# Antibody mutations against ribosomal protein bL9

The target is large ribosomal subunit protein bL9 from a Planctomycetota bacterium.

Target (residues written without a prefix): MPAAHQAGRQAGALHGHPELHQLGGAMKLLLQEQVKGLGEPGDVVDVADGYGRNYLLPERLAVPNTPENRRRIETQKLLQLQREAERRELAEAVAKSLKNALLQVYMKAQADGSLYGAVTAAVVVEVVEKAKGLNIEERWVQLEAPLKKIGDYDISLKMPGENACTFKLTVLPEDEA

Starting antibody Fv (heavy chain H:, light chain L:, each numbered sequentially): VH: EVQLQESGPSLVKPSQTLSLTCSVTGDSITSAKWSWIRKFPGNKLEYMGYIGILGFTFYHPSLKSRISITRDTSKNQYYLQLNSVTTEDTATYYCARGNLDYWGQGTSVTVSS VL: DIVLTQSPATLSVTPGDSVSLSCRASQSVYNSLHWYQQKSHESPRLLIKYADELVSGIPSRFSGSGSGTDFTLSINSVETEDFGMYFCQQGLTELLTFGGGTKLEIK

All structures and binding effects described here are computed predictions, not measurements.

1. The first variant combines H:I53P and L:L92N. H:I53 rests on A122 and V123 and makes a backbone hydrogen bond to E126, while L:L92 bonds to N135, backbone to backbone. Grafting the pair onto the starting design greatly loosens its predicted grip. No reliable pose emerges. Proline lacks an amide hydrogen and may disrupt the bond to E126, though either mutation could be responsible.

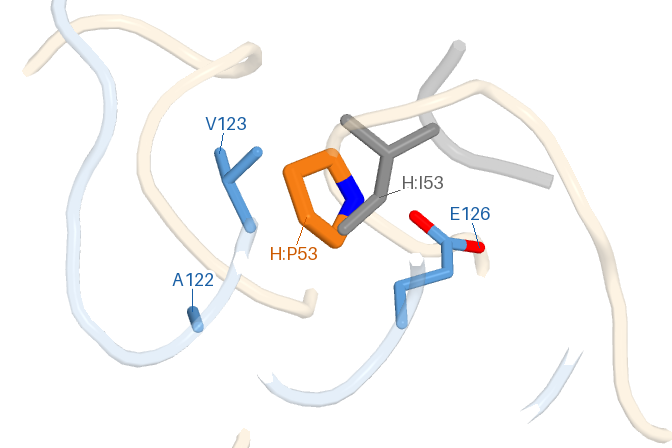
H:I53P beside A122, V123 and E126, with the old side chain gray, the new one orange and target residues blue. Each close-up shows one of several predicted models, with close polar atoms joined by dashes; the text counts only contacts that most of the models share.

2. H:T57I and L:T93I replace two threonines, the first making a backbone hydrogen bond to K130 and the second grazing E129 and G133. The predicted change in binding is an increase, and this variant becomes the running best. H:I57 keeps the bond and L:I93 brushes only G133, so the contacts do not explain the gain.

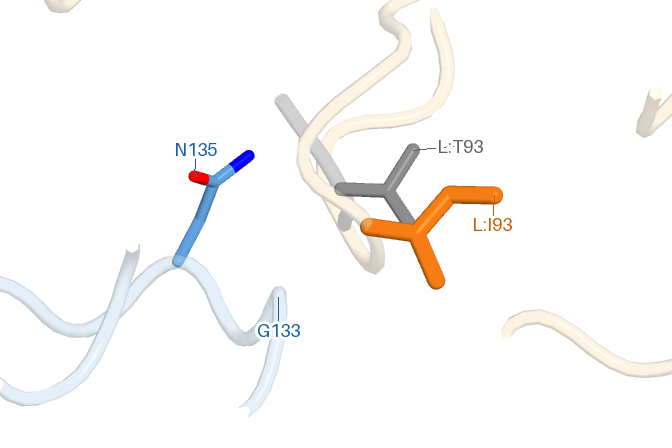
L:T93I with G133 and N135.

3. H:G52E alters a glycine just within reach of E126. L:E94N removes a glutamate that forms a salt bridge with K130 but lies against the like-charged E129. Introducing both is expected to lower binding sharply. The complex cannot be modelled with confidence. A new carboxylate beside E126 could bring both crowding and repulsion.

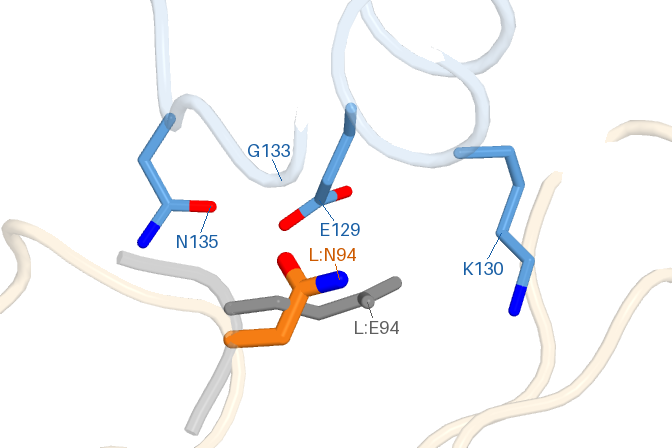
L:E94N, overlaid on the earlier design's pose, with E129, K130, G133 and N135.

4. L:L92D and L:L96Y both fall in the third light-chain loop. L:L92 lightly touches L90 and G133 through N135, and L:L96 has no lasting target contact. Grafting them onto the running best loosens its modelled grip severely. The pose is uncertain. Aspartate may suit the neighborhood of L90 and L134 poorly, or tyrosine may distort the loop.

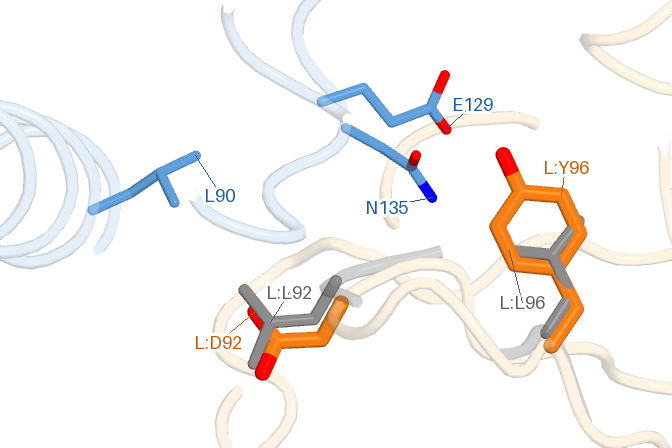
L:L92D and L:L96Y, overlaid on the earlier design's pose, with L90, E129 and N135.

5. H:L54F changes a leucine that sits against V105, M107 and V123 and bonds through its backbone to E126. Its partner, L:Y50N, removes a ring lying on E137. The computed effect on binding is a large decrease. With no dependable pose, crowding of the hydrophobic patch by phenylalanine is only one possible cause.

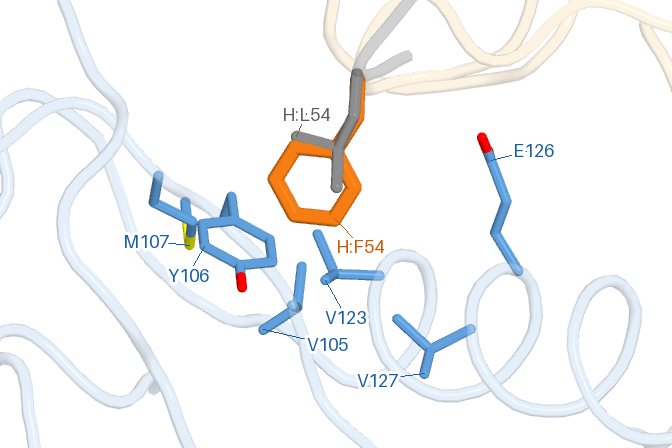
H:L54F with V105, M107, V123 and E126.

6. H:S31N changes a serine with no persistent contact, and H:G52L enlarges the glycine near E126. Introducing them is predicted to lower binding greatly. H:N31 stays clear of the target, while H:L52 presses on E126. H:K33 and H:Y50 gain hydrogen bonds to N135 and E129, respectively, but H:F56 leaves E126, and both H:I57 and L:E94 lose their bonds to K130. Bulk at H:52 appears to displace its neighbors.

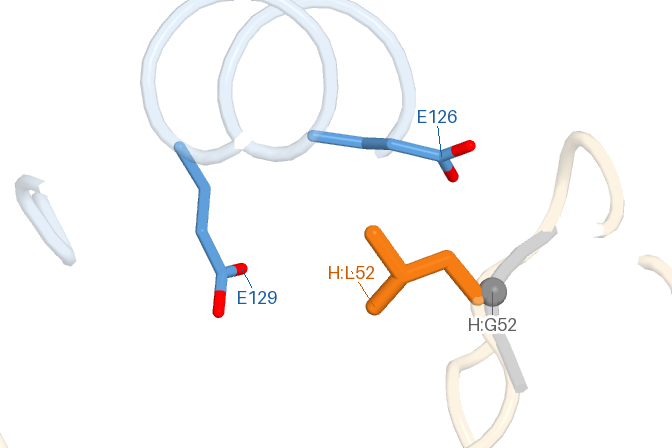
H:G52L with E126 and E129.

7. H:S31G trims the same serine, and L:Y30F takes the hydroxyl from a ring resting on E89 and L90. Grafting these onto the running best leaves its predicted grip about the same, and neither is kept. H:G31 skims A122, while L:F30 retains the helix contacts and adds A93. The hydroxyl seems dispensable.

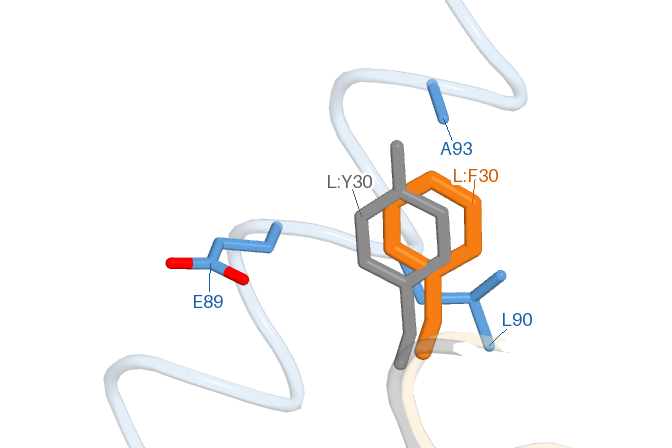
L:Y30F with E89, L90 and A93.

8. H:I57T restores threonine where the backbone bonds to K130, and L:E94Q neutralizes the glutamate between E129 and K130. The modelled change in binding is negligible, so the running best stands. Both bonds to K130 disappear, but L:Q94 lies on E129 and G133 and pairs backbones with G133, and H:Y50 bonds to E129. These contacts and the relief of repulsion may offset the losses.

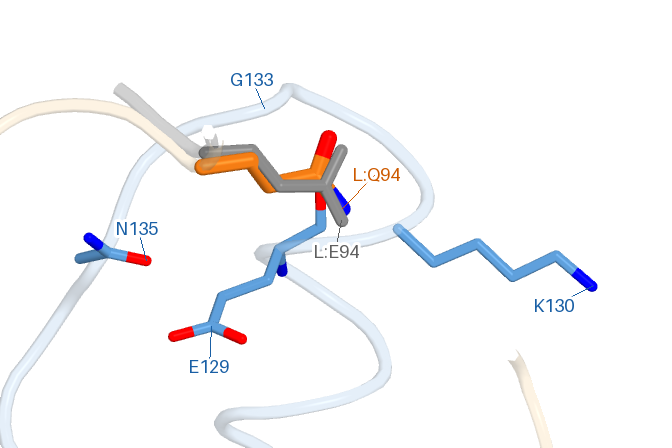
L:E94Q with E129, K130, G133 and N135.

9. L:I93T reverts the residue grazing G133, while L:E94R reverses the charge facing E129 and K130. Introducing the two is expected to lower binding. L:T93 brushes G133 and N135, L:R94 rests on E129 without a salt bridge, and H:I57 loses its bond to K130. In this setting, little seems to replace the lost bonds, although the mutations cannot be judged separately.

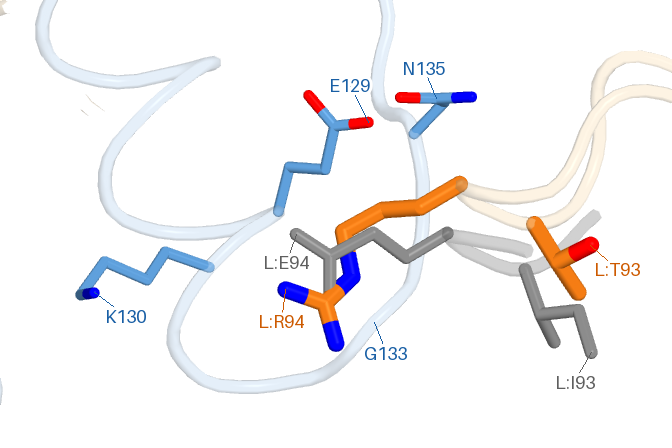
L:E94R and L:I93T with E129, K130, G133 and N135.

10. L:Y30H changes the ring on E89 and L90, and L:G91E adds a side chain where the backbone bonds to N135. Grafting them onto the running best barely alters its computed grip, and they are set aside. L:H30 keeps the packing and hydrogen-bonds to E86. L:E91 keeps its bond and leans on N135, and L:S67 reaches R83. The cost of shielding polar groups from water may cancel these gains.

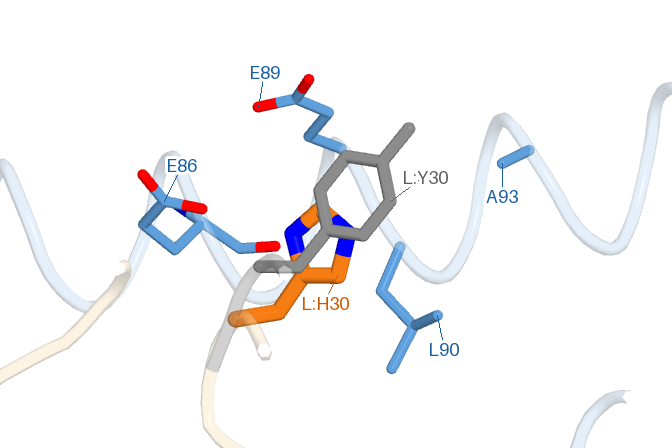
L:Y30H with E86, E89, L90 and A93.

11. H:L54V shortens the leucine on V105, M107 and V123, and L:I93D places an acid at the position near G133. Predicted binding shows essentially no change, and the running best remains. H:V54 preserves the packing and the bond to E126, H:F56 reaches V127, and L:D93 only skirts E129 and G133. A smaller aliphatic group evidently fits the patch.

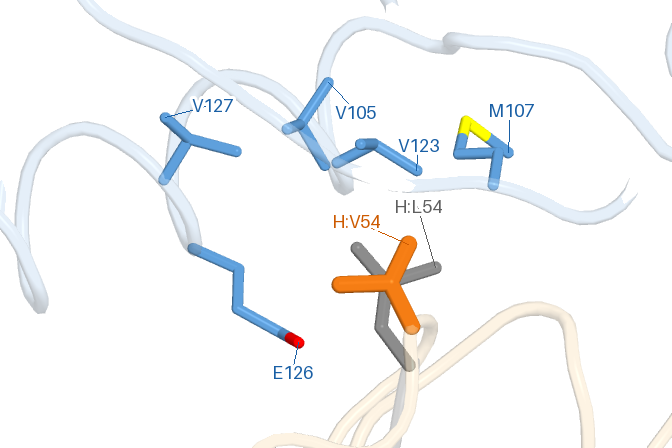
H:L54V with V105, M107, V123 and E126.

12. H:I57V shortens the residue whose backbone bonds to K130, and L:Y30D replaces the ring on E89 and L90. Introducing them is predicted to lower binding steeply. H:V57 retains its bond, but L:D30 hardly reaches L90. Aspartate is the likelier cause, since it gives up the packing that all three tested rings provide and brings negative charge toward an acidic helix.

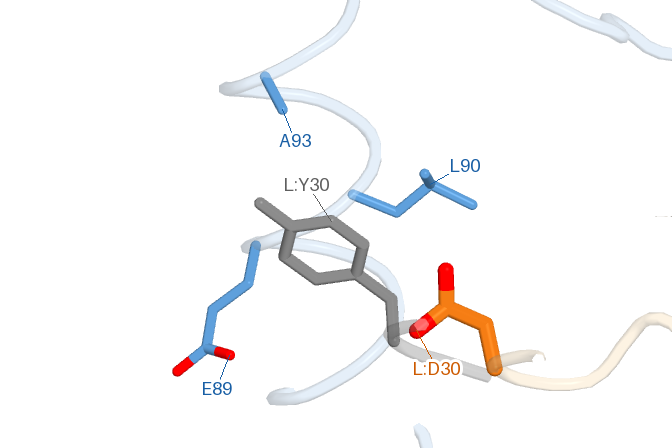
L:Y30D with E89, L90 and A93.

13. H:L54F again replaces the leucine on V105, M107 and V123, now alongside L:I93H at the edge of G133. Grafting this pair onto the running best greatly weakens its expected grip. No trustworthy pose is found. Two losses with different partners suggest that phenylalanine is too large at H:54, though it is never tested alone.

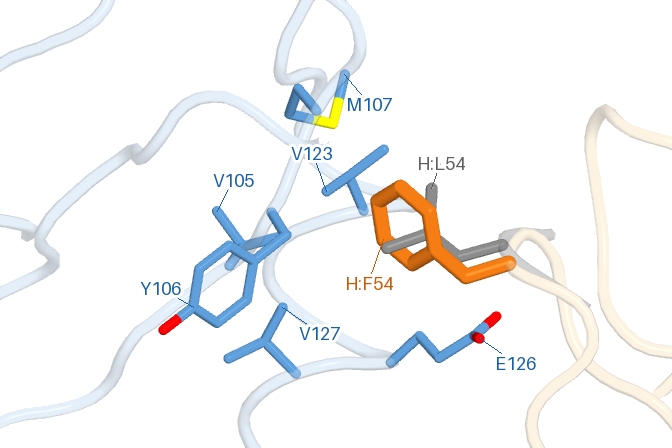
H:L54F with V105, M107, V123 and E126.

14. H:F56L removes a ring lying on E126 and K130, while L:L92F enlarges the leucine loosely touching L90 and G133 through N135. The computed change in binding is minimal, and neither is retained. H:L56 holds only K130, whereas L:F92 settles on L90 and L134 and bonds to the N135 backbone. Packing gained on one side may balance that lost on the other.

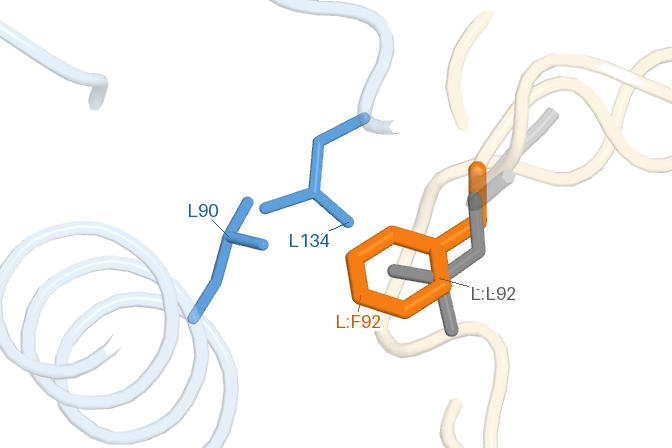
L:L92F with L90 and L134.

15. H:Y50F removes the hydroxyl from a tyrosine grazing E129 and K130, and L:E94R again replaces the glutamate bridged to K130. Introducing both is predicted to raise binding, giving a new running best. H:F50 packs against E129, though H:I57 loses its bond to K130. L:R94 lies on E129 and G133 and hydrogen-bonds to the backbones of E129, K130 and G133. Variant 9 lacks these bonds, so arginine probably depends on its setting, here H:F50 and L:I93.

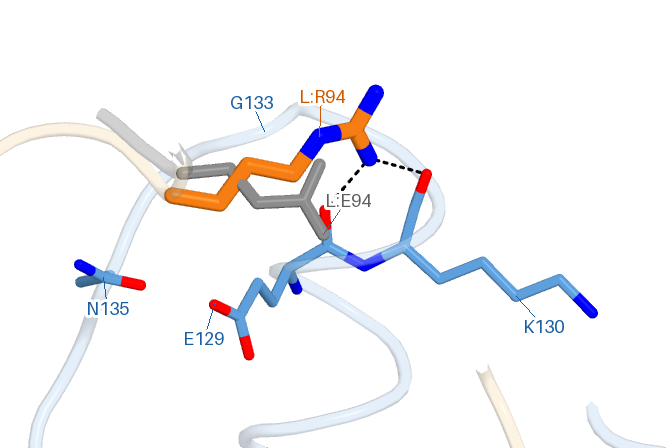
L:E94R with E129, K130, G133 and N135.

16. L:N31Y enlarges an asparagine just touching E86, R87 and L90. L:Y50D removes a tyrosine that hydrogen-bonds to E137 and rests on it and W140. Grafting them onto the running best improves its predicted grip, and both are kept. L:Y31 packs on all three helix residues, while L:D50 sits near the like-charged E137. Contacts of H:L54 with E126 and L:Y30 with A93 diminish. The new ring plausibly outweighs these costs, but neither mutation is isolated.

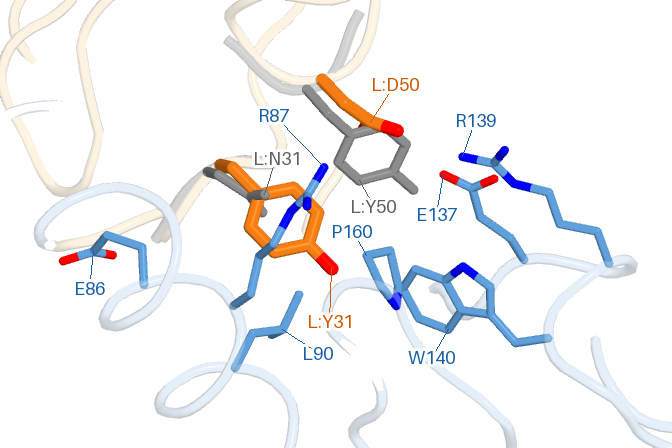
L:N31Y and L:Y50D with E86, R87, L90, E137 and W140.

Variant 16 is the best overall, with a confidently modelled interface and far better predicted binding than the start. It carries H:Y50F, H:T57I, L:N31Y, L:Y50D, L:T93I and L:E94R.

Final sequence: VH: EVQLQESGPSLVKPSQTLSLTCSVTGDSITSAKWSWIRKFPGNKLEYMGFIGILGFIFYHPSLKSRISITRDTSKNQYYLQLNSVTTEDTATYYCARGNLDYWGQGTSVTVSS VL: DIVLTQSPATLSVTPGDSVSLSCRASQSVYYSLHWYQQKSHESPRLLIKDADELVSGIPSRFSGSGSGTDFTLSINSVETEDFGMYFCQQGLIRLLTFGGGTKLEIK

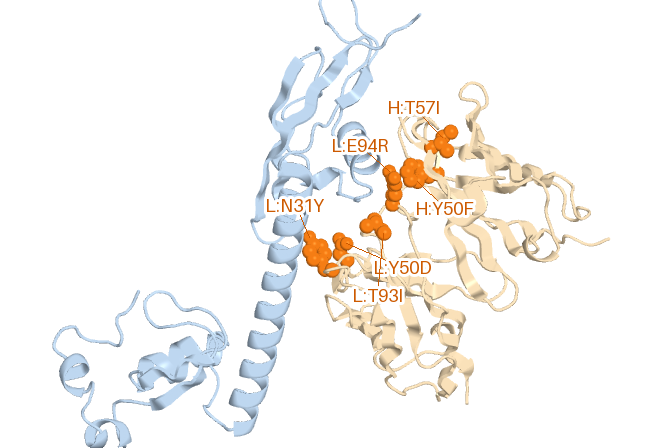
The final complex, with the target pale blue, the binder pale orange and side chains that differ from the start as orange spheres.

The predictions favor rings at L:30 and L:31 against the helix bearing E86, R87, E89 and L90, with L:D52 forming a salt bridge to R83. Near A122, V123 and M107, they favor aliphatic side chains, isoleucine at H:53 and leucine or valine at H:54, with backbones bonded to E126. H:F56 covers E126 and K130, while E129 takes a salt bridge from H:K33 and packing from H:F50. In that setting, arginine at L:94 engages the target backbone. L:91 through L:93 hold N135 by backbone bonds, L:92 suits a hydrophobic side chain facing L134, and L:K49 pairs with E137.

Although every mutation is tested in a pair, the predictions argue against replacing glycine at H:52 with a large residue, proline at H:53, phenylalanine at H:54, aspartate at L:30, and small polar or acidic residues at L:92.